# Substitutions in a minibinder against an MD-2-related protein

The target is an MD-2-related lipid-recognition domain-containing protein from the melanogaster group.

Target sequence: MRKVFYALIILELLSLNVSHVTFTNLKCGTYNRKVAEFQKCYIKAVNRTHKYVDVYMKVNQIPLDNITLNLKVMRYDQGYKPFFIDITFDGCQFLKSQKNPIIKFFYEVYKDNSNINHTCPINHDIIVDHVWTGNIEAGISKYVPVINGDYSIETIFYSNKRRFGFVNAYVRLSGRPKDI

Starting binder: MTRITEYPAIDDDGDDNVLTLEVTEIRDSDDPDDREYELKWRLSADDATNATRVYGEEQLRVFEEFLRRLADN

Predicted complex (target, then binder):
């Protein structure tokens, strides 16, 4: 068989195993404007298959050096229901060590499209700029063994044990083999 | 019944960074989809709070495989 024929078959097989991910919603809000407030929080569709997310959090209380996050994953099944991940962690310790593989999985989606690829303290507004659906698809195809469906990734931010904001991202996973 | 699985989470420095998964059976059943487990996990270098419930053997298998893939990379 010709090398071109083998290459075409391999590319076809690889595309069958790639997850398709899209953003379905994005919600941000503040609990304490004295600490932070959102100036951007939207999804932009460039075409049917290419969307990106922009988030701009204006940080009014600098330095931001004592940050706790709650990271929760929900899956839609007659309403959004808890789905394995509900973790509370020290954001500054994570930025320093980057060792928690679950937290790292989510951070790698936006790290290179953000200005928080550095350790605390944070002395600037927090910006996530043009995070594409393709960033998520690569990570999910590599690490996530199942399941098609609608998910939410919900993050609550705390400073000195007080909530100050949230970011909730909603995604749809599709394109996985039905029988696996 | 409780079982423990340890996943080595590789870092650049070779430091201890083990993700420990503790699986506790909450409800048994002849139907695999009707079993219930409590999952607790922690990282050896971190105090993060991680506890959740999973429903069915498929959900448990999926989560364990997810952790395994993360640890292998």
């Amino acid at each position: 068989m010709r090398k071109v024929f083998y290459a075409l078959i391999i590319l076809e097989l690889l595309s069958l195993n790639v997850s398709h991910v899209t953003f379905t919603n994005l919600k941000c809000g503040t609990y304490n404007r004295k600490v932070a407030e959102f100036q951007k929080c939207y999804i932009k569709a460039v075409n049917r298959t290419h969307k990106y997310v922009d988030v701009y959090m204006k940080v009014n209380q600098i330095p931001l050096d004592n940050i706790t996050l709650n990271l929760k994953v929900m899956r839609y099944d007659q309403g959004y229901k808890p789905f394995f991940i509900d973790i509370t962690f020290d954001g500054c310790q994570f930025l320093k060590s980057q060792k928690n593989p679950i937290i790292k999985f989510f951070y790698e989606v936006y790290k290179d499209n953000s200005n928080i690829n550095h350790t605390c303290p944070i002395n600037h507004d927090i910006i996530v700029d043009h995070v594409w659906t393709g960033n998520i698809e690569a990570g999910i195809s590599k690490y996530v063994p199942v399941i098609n469906g609608d998910y939410s990734i919900e993050t609550i931010f705390y400073s000195n044990k007080r909530r100050f904001g949230f970011v909730n991202a909603y995604v749809r996973l599709s394109g996985r083999p039905k029988d696996i | 019944m409780t079982r423990i699985t340890e996943y080595p989470a590789i870092d650049d420095d070779g430091d201890d960074n083990v993700l420990t998964l503790e699986v506790t059976e909450i409800r048994d059943s002849d139907d695999p989809d009707d079993r219930e487990y409590e999952l607790k996990w922690r990282l050896s270098a971190d105090d993060a709070t991680n506890a959740t419930r999973v429903y069915g053997e498929e959900q448990l298998r999926v989560f364990e495989e997810f952790l395994r893939r993360l640890a292998d990379n």

Every structure and outcome here reflects a prediction model's view of the interface, not an experiment.

## The binder's fourth strand

We begin by changing the binder's Thr49 to Trp, and predicted binding is weaker. The threonine only grazes target Asp86, Ile87 and Thr88. The tryptophan variant cannot be placed reliably, so we can only suspect that its large ring fits poorly beside this target strand.

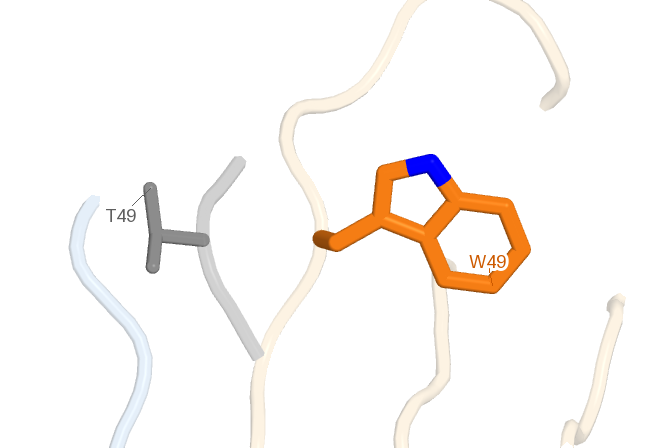
Thr49 to Trp, overlaid on the earlier pose, with the old side chain gray and the new one orange; target residues, blue in close-ups, are too distant to draw here. Each close-up shows one of several predicted models, with close polar atoms joined by dashes; some don't hold up in repeat predictions, and the text doesn't count them.

Next door, we change Asn50 to Tyr, and the variant ranks about the same. Both side chains rest against target Ile87. The tyrosine also makes a hydrogen bond to target Asn100, to no evident benefit, so we keep the asparagine.

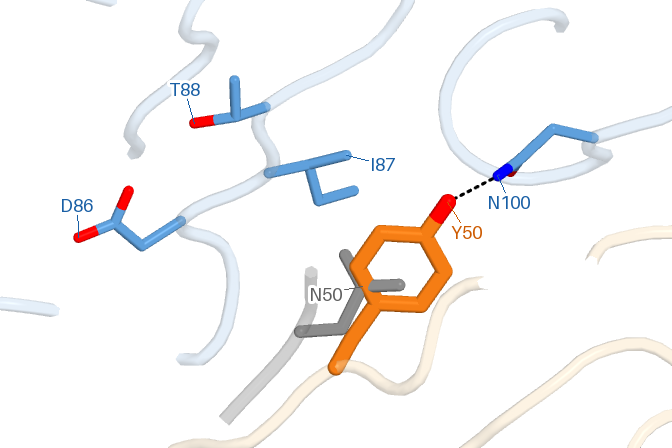
Asn50 to Tyr, with target Asp86, Ile87, Thr88 and Asn100.

## The binder's helix and tail

In the helix, we change Phe66 to Leu, and computed binding goes down. The phenylalanine lies against a hydrophobic patch formed by target Phe105, Tyr143 and Val144. Leucine is hydrophobic too, but smaller, and may cover that patch less well, although its position is uncertain.

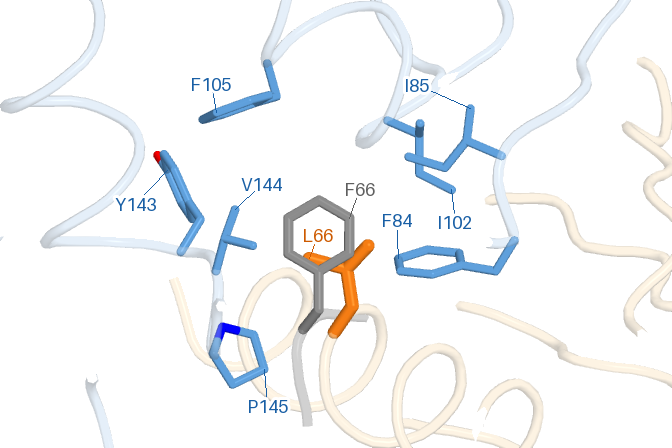
Phe66 to Leu, with target residues including Phe105, Tyr143 and Val144.

At the binder's tail, Asn73 to Met leaves the ranking essentially unchanged. The asparagine touches target Lys142 and Tyr143 and hydrogen-bonds to the latter. We have no dependable picture of the methionine, but the tie suggests that this bond is dispensable.

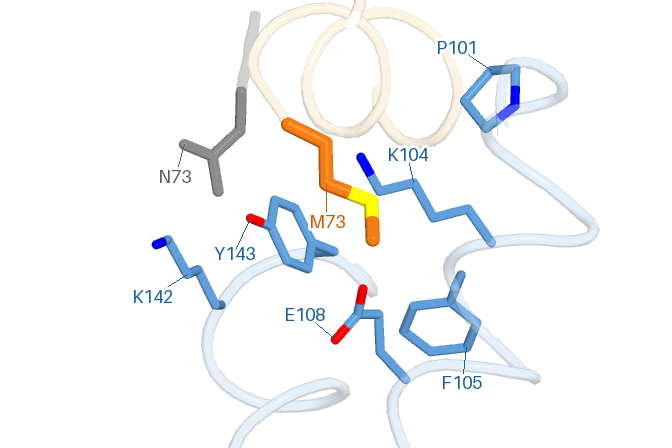
Asn73 to Met, with target residues including Lys142 and Tyr143.

Back in the helix, Gln59 to Met makes little difference to predicted binding. Glutamine contacts target Phe84, and methionine reaches Phe83 as well. Meanwhile, binder Arg69 comes close to target Arg176, and repulsion between them might offset the added packing.

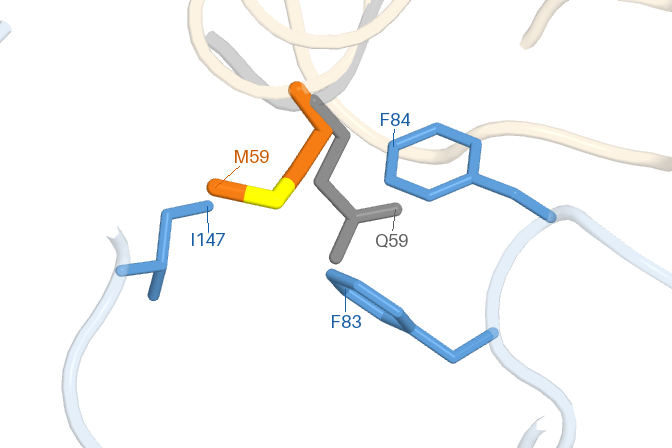
Gln59 to Met, with target Phe83, Phe84 and Ile147.

Farther along the helix, Leu67 to Ile ranks about level with the running best. The leucine meets target Ile102. Where the isoleucine sits is unclear, but its similar size and hydrophobicity plausibly let it do the same job.

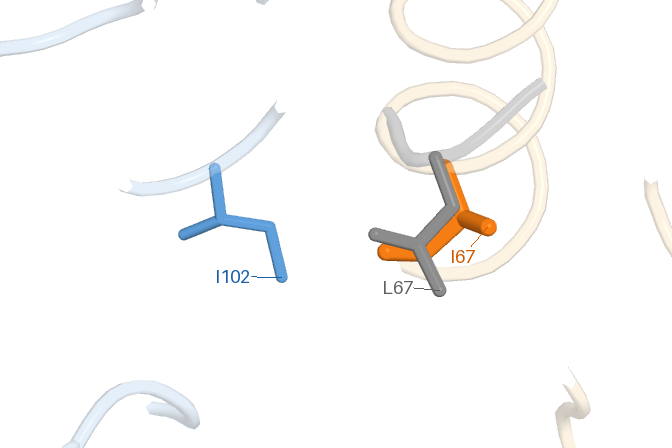
Leu67 to Ile, with target Ile102.

At the same position, Leu67 to Lys is predicted to impair binding. Again we lack a trustworthy pose. Taken together, the two substitutions suggest that target Ile102 accepts different hydrocarbon shapes as neighbours, while a charge is costly to bury there. The starting design is still the running best.

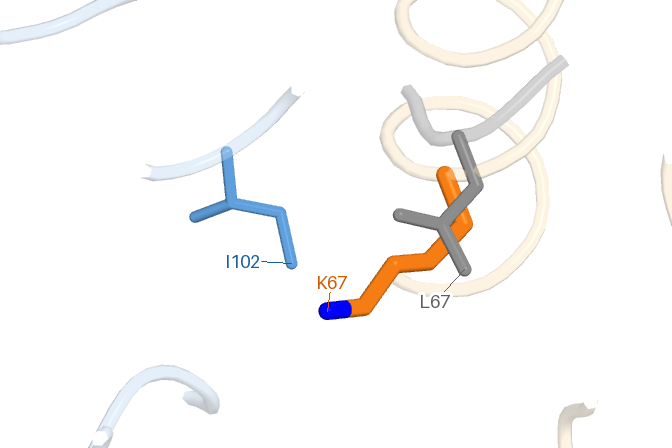
Leu67 to Lys, with target Ile102.

One turn back along the helix, we change Phe63 to Ala, and computed binding goes up. Alanine still touches target Phe84, as the ring did. Binder Tyr55 now meets target Pro82, and binder Gln59 hydrogen-bonds to the target backbone at Pro82 and Phe84, while binder Asn50 and Val54 lose contact with target Ile87 and Phe84, respectively. Perhaps the smaller side chain gives the target loop room to settle. We carry Ala63 forward.

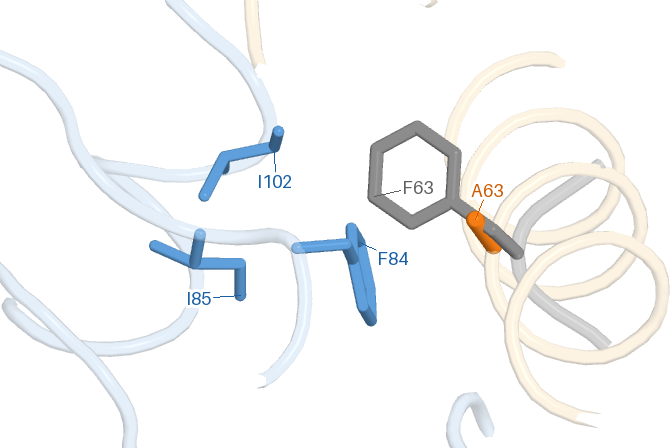
Phe63 to Ala, with target Phe84, Ile85 and Ile102.

## Around the target's helices and Lys99 loop

On the binder's third strand, we change Leu43 to Phe, and the variant ranks higher. Leucine hardly reaches target Lys99, whereas phenylalanine lies against target Pro101. Aromatic rings often pair well with proline, which may explain the gain. Binder Trp41 also picks up target Phe84, and binder Asp46 hydrogen-bonds to target Asn100, although the new Tyr55 and Gln59 contacts disappear. Phe43 joins the running best.

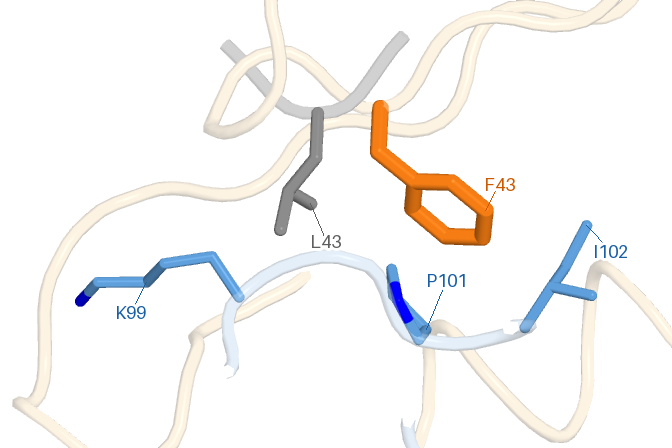
Leu43 to Phe, with target Lys99, Pro101 and Ile102.

Returning to the binder's helix, we change Phe66 to Tyr, and predicted binding is much weaker. In the running best, this ring sits among target Phe84, Phe105, Tyr143 and Val144. Tyrosine adds only a hydroxyl, but a buried hydroxyl needs a hydrogen-bond partner, which this patch may not offer. That remains an inference, since the variant's geometry is unresolved.

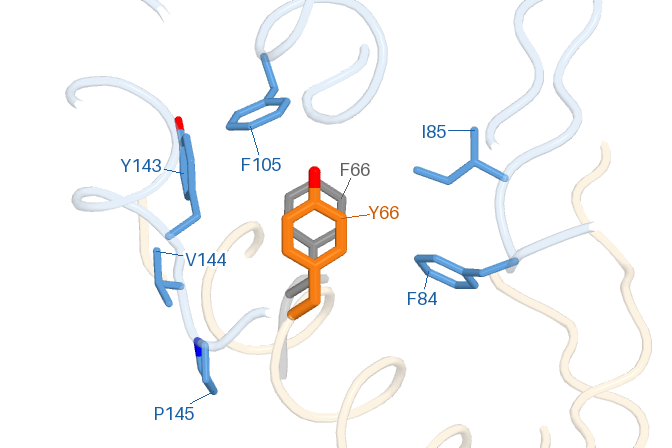
Phe66 to Tyr, with target residues including Phe84, Phe105, Tyr143 and Val144.

On the binder's first strand, Ala9 to Val is predicted to improve binding greatly. Neither residue makes lasting contact with the target, so direct packing does not explain it. Elsewhere, binder Asp11 comes against target Lys99, binder Asp15 forms a salt bridge with that lysine, and binder Trp41 meets target Ile85. Binder Thr52 loses its hydrogen bond to the backbone of target Phe84. Valine favors strands and may steady the sheet that presents those aspartates. We keep Val9.

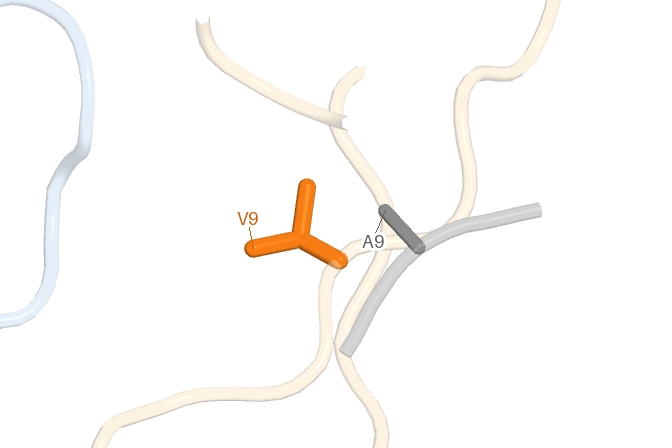
Ala9 to Val, with no target residue near enough to draw.

## The binder's sheet, facing target Phe84 to Thr88 and Ile102

On the fourth strand, we change Asn50 to Arg, and the variant ranks far lower. Asparagine hydrogen-bonds to the backbone of target Asp86 and touches Ile87. Arginine keeps the Ile87 contact and forms a salt bridge with Asp86, but the backbone hydrogen bond between binder Thr49 and target Thr88 is lost. The long, charged side chain may disturb the pairing of the strands, costing more than the salt bridge returns. Asn50 stays.

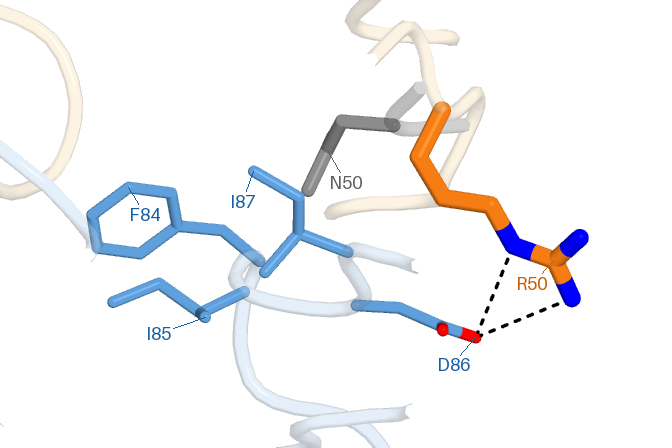
Asn50 to Arg, with target Phe84, Ile85, Asp86 and Ile87.

In the adjoining helix, we change Ala63 to Met, and computed binding goes down sharply. Methionine reaches target Phe83 in addition to Phe84, and other contacts appear, including binder Leu67 with target Phe84. However, binder Asp11 and Trp41 part from target Lys99 and Ile85, respectively, and binder Asp12 loses a salt bridge to target Lys104. With both phenylalanine and methionine ranking below alanine, bulk here seems to shift the wider interface unfavorably. We retain Ala63.

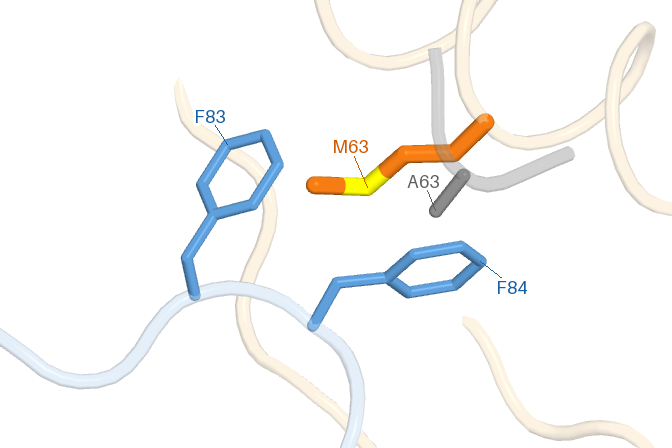
Ala63 to Met, with target Phe83 and Phe84.

On the third strand, Trp41 to Leu gives a variant that is superior by the score. Leucine keeps the tryptophan's contacts with target Phe84 and Ile102 but gives up Ile85. Binder Leu39, Asn50 and Thr52 gain packing against target Phe84, Asp86 and Ile85, respectively, so the smaller residue may let the sheet sit closer. This comes despite binder Phe66 losing target Ile85 and binder Arg69 losing a salt bridge to target Asp179. Leu41 enters the running best.

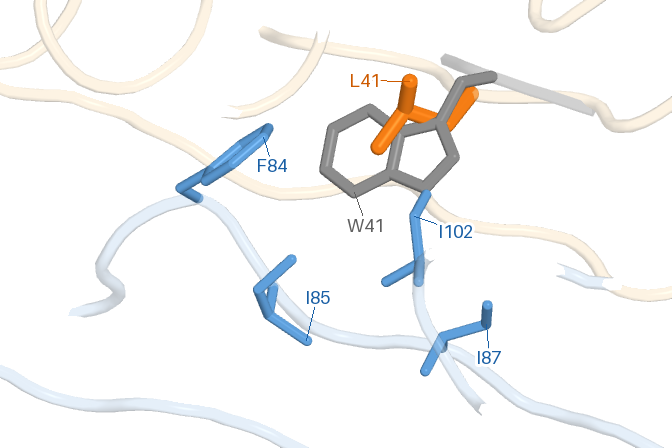
Trp41 to Leu, with target Phe84, Ile85, Ile87 and Ile102.

Back on the fourth strand, Asn50 to Met leaves computed binding about where it was. Methionine trades hydrogen bonds to the backbone of target Phe84 and Asp86 for packing along Phe84 through Ile87. Other contacts shift both ways: binder Val62 gains target Phe83, for instance, while binder Leu41 loses target Phe84. Like the earlier tyrosine, it suggests that larger uncharged residues are tolerated here without advantage. We stay with asparagine.

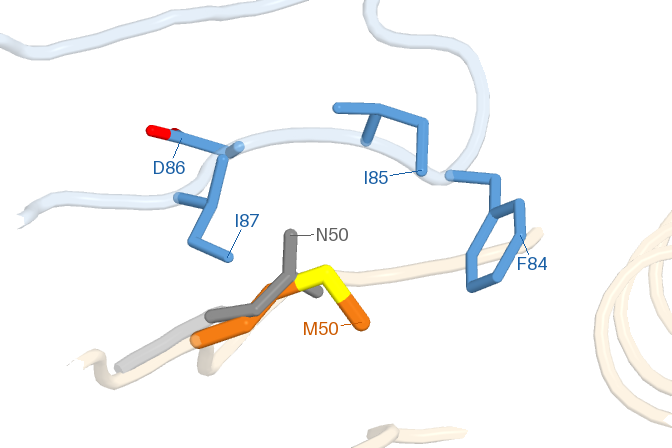
Asn50 to Met, with target Phe84, Ile85, Asp86 and Ile87.

On the second strand, we change Leu19 to Trp, and the result is far inferior by the score. Leucine fits against target Pro101 and Ile102, and tryptophan extends to Asn100 as well. Yet binder Leu41 loses both target Phe84 and Ile102, and binder Tyr55 loses target Pro82. The large ring may prop the surfaces apart, and we keep Leu19.

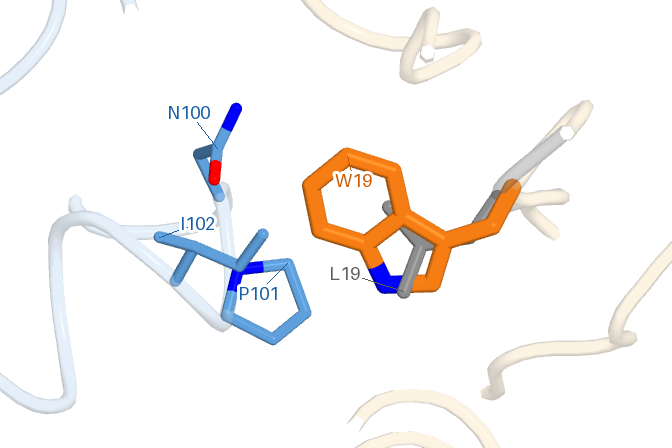
Leu19 to Trp, with target Asn100, Pro101 and Ile102.

## The whole interface

The best design overall combines Ala9 to Val, Trp41 to Leu, Leu43 to Phe and Phe63 to Ala. It ranks far higher than the start, and its interface is predicted with confidence.

Final binder: MTRITEYPVIDDDGDDNVLTLEVTEIRDSDDPDDREYELKLRFSADDATNATRVYGEEQLRVAEEFLRRLADN

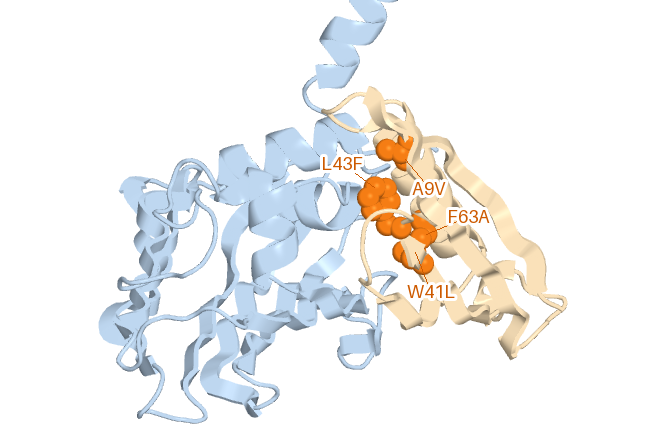
The final complex, with the target pale blue, the binder pale orange and the side chains that differ from the start as orange spheres.

So what does this target want? The predictions favor a closely fitted hydrophobic surface around its Phe84, Pro101, Ile102, Phe105 and Tyr143. On the binder, that means phenylalanine at 43 and 66, leucine at 19 and 41, leucine or isoleucine at 67, and a small alanine at 63. Binder Leu70 also lies in this patch, though no variant tests it.

Around that core, the favored design pairs its fourth strand with the target backbone through Thr49 and Arg53, with an uncharged residue at 50. Its aspartates at 11, 13 and 15 meet target Lys99, and the one at 12 meets target Lys104. Valine at binder position 9 appears to help indirectly.

The predictions argue against tryptophan at binder positions 19, 41 and 49, bulk at 63, leucine or tyrosine at 66, lysine at 67 and arginine at 50. Above all, they caution against adding a local contact at the expense of the fit elsewhere.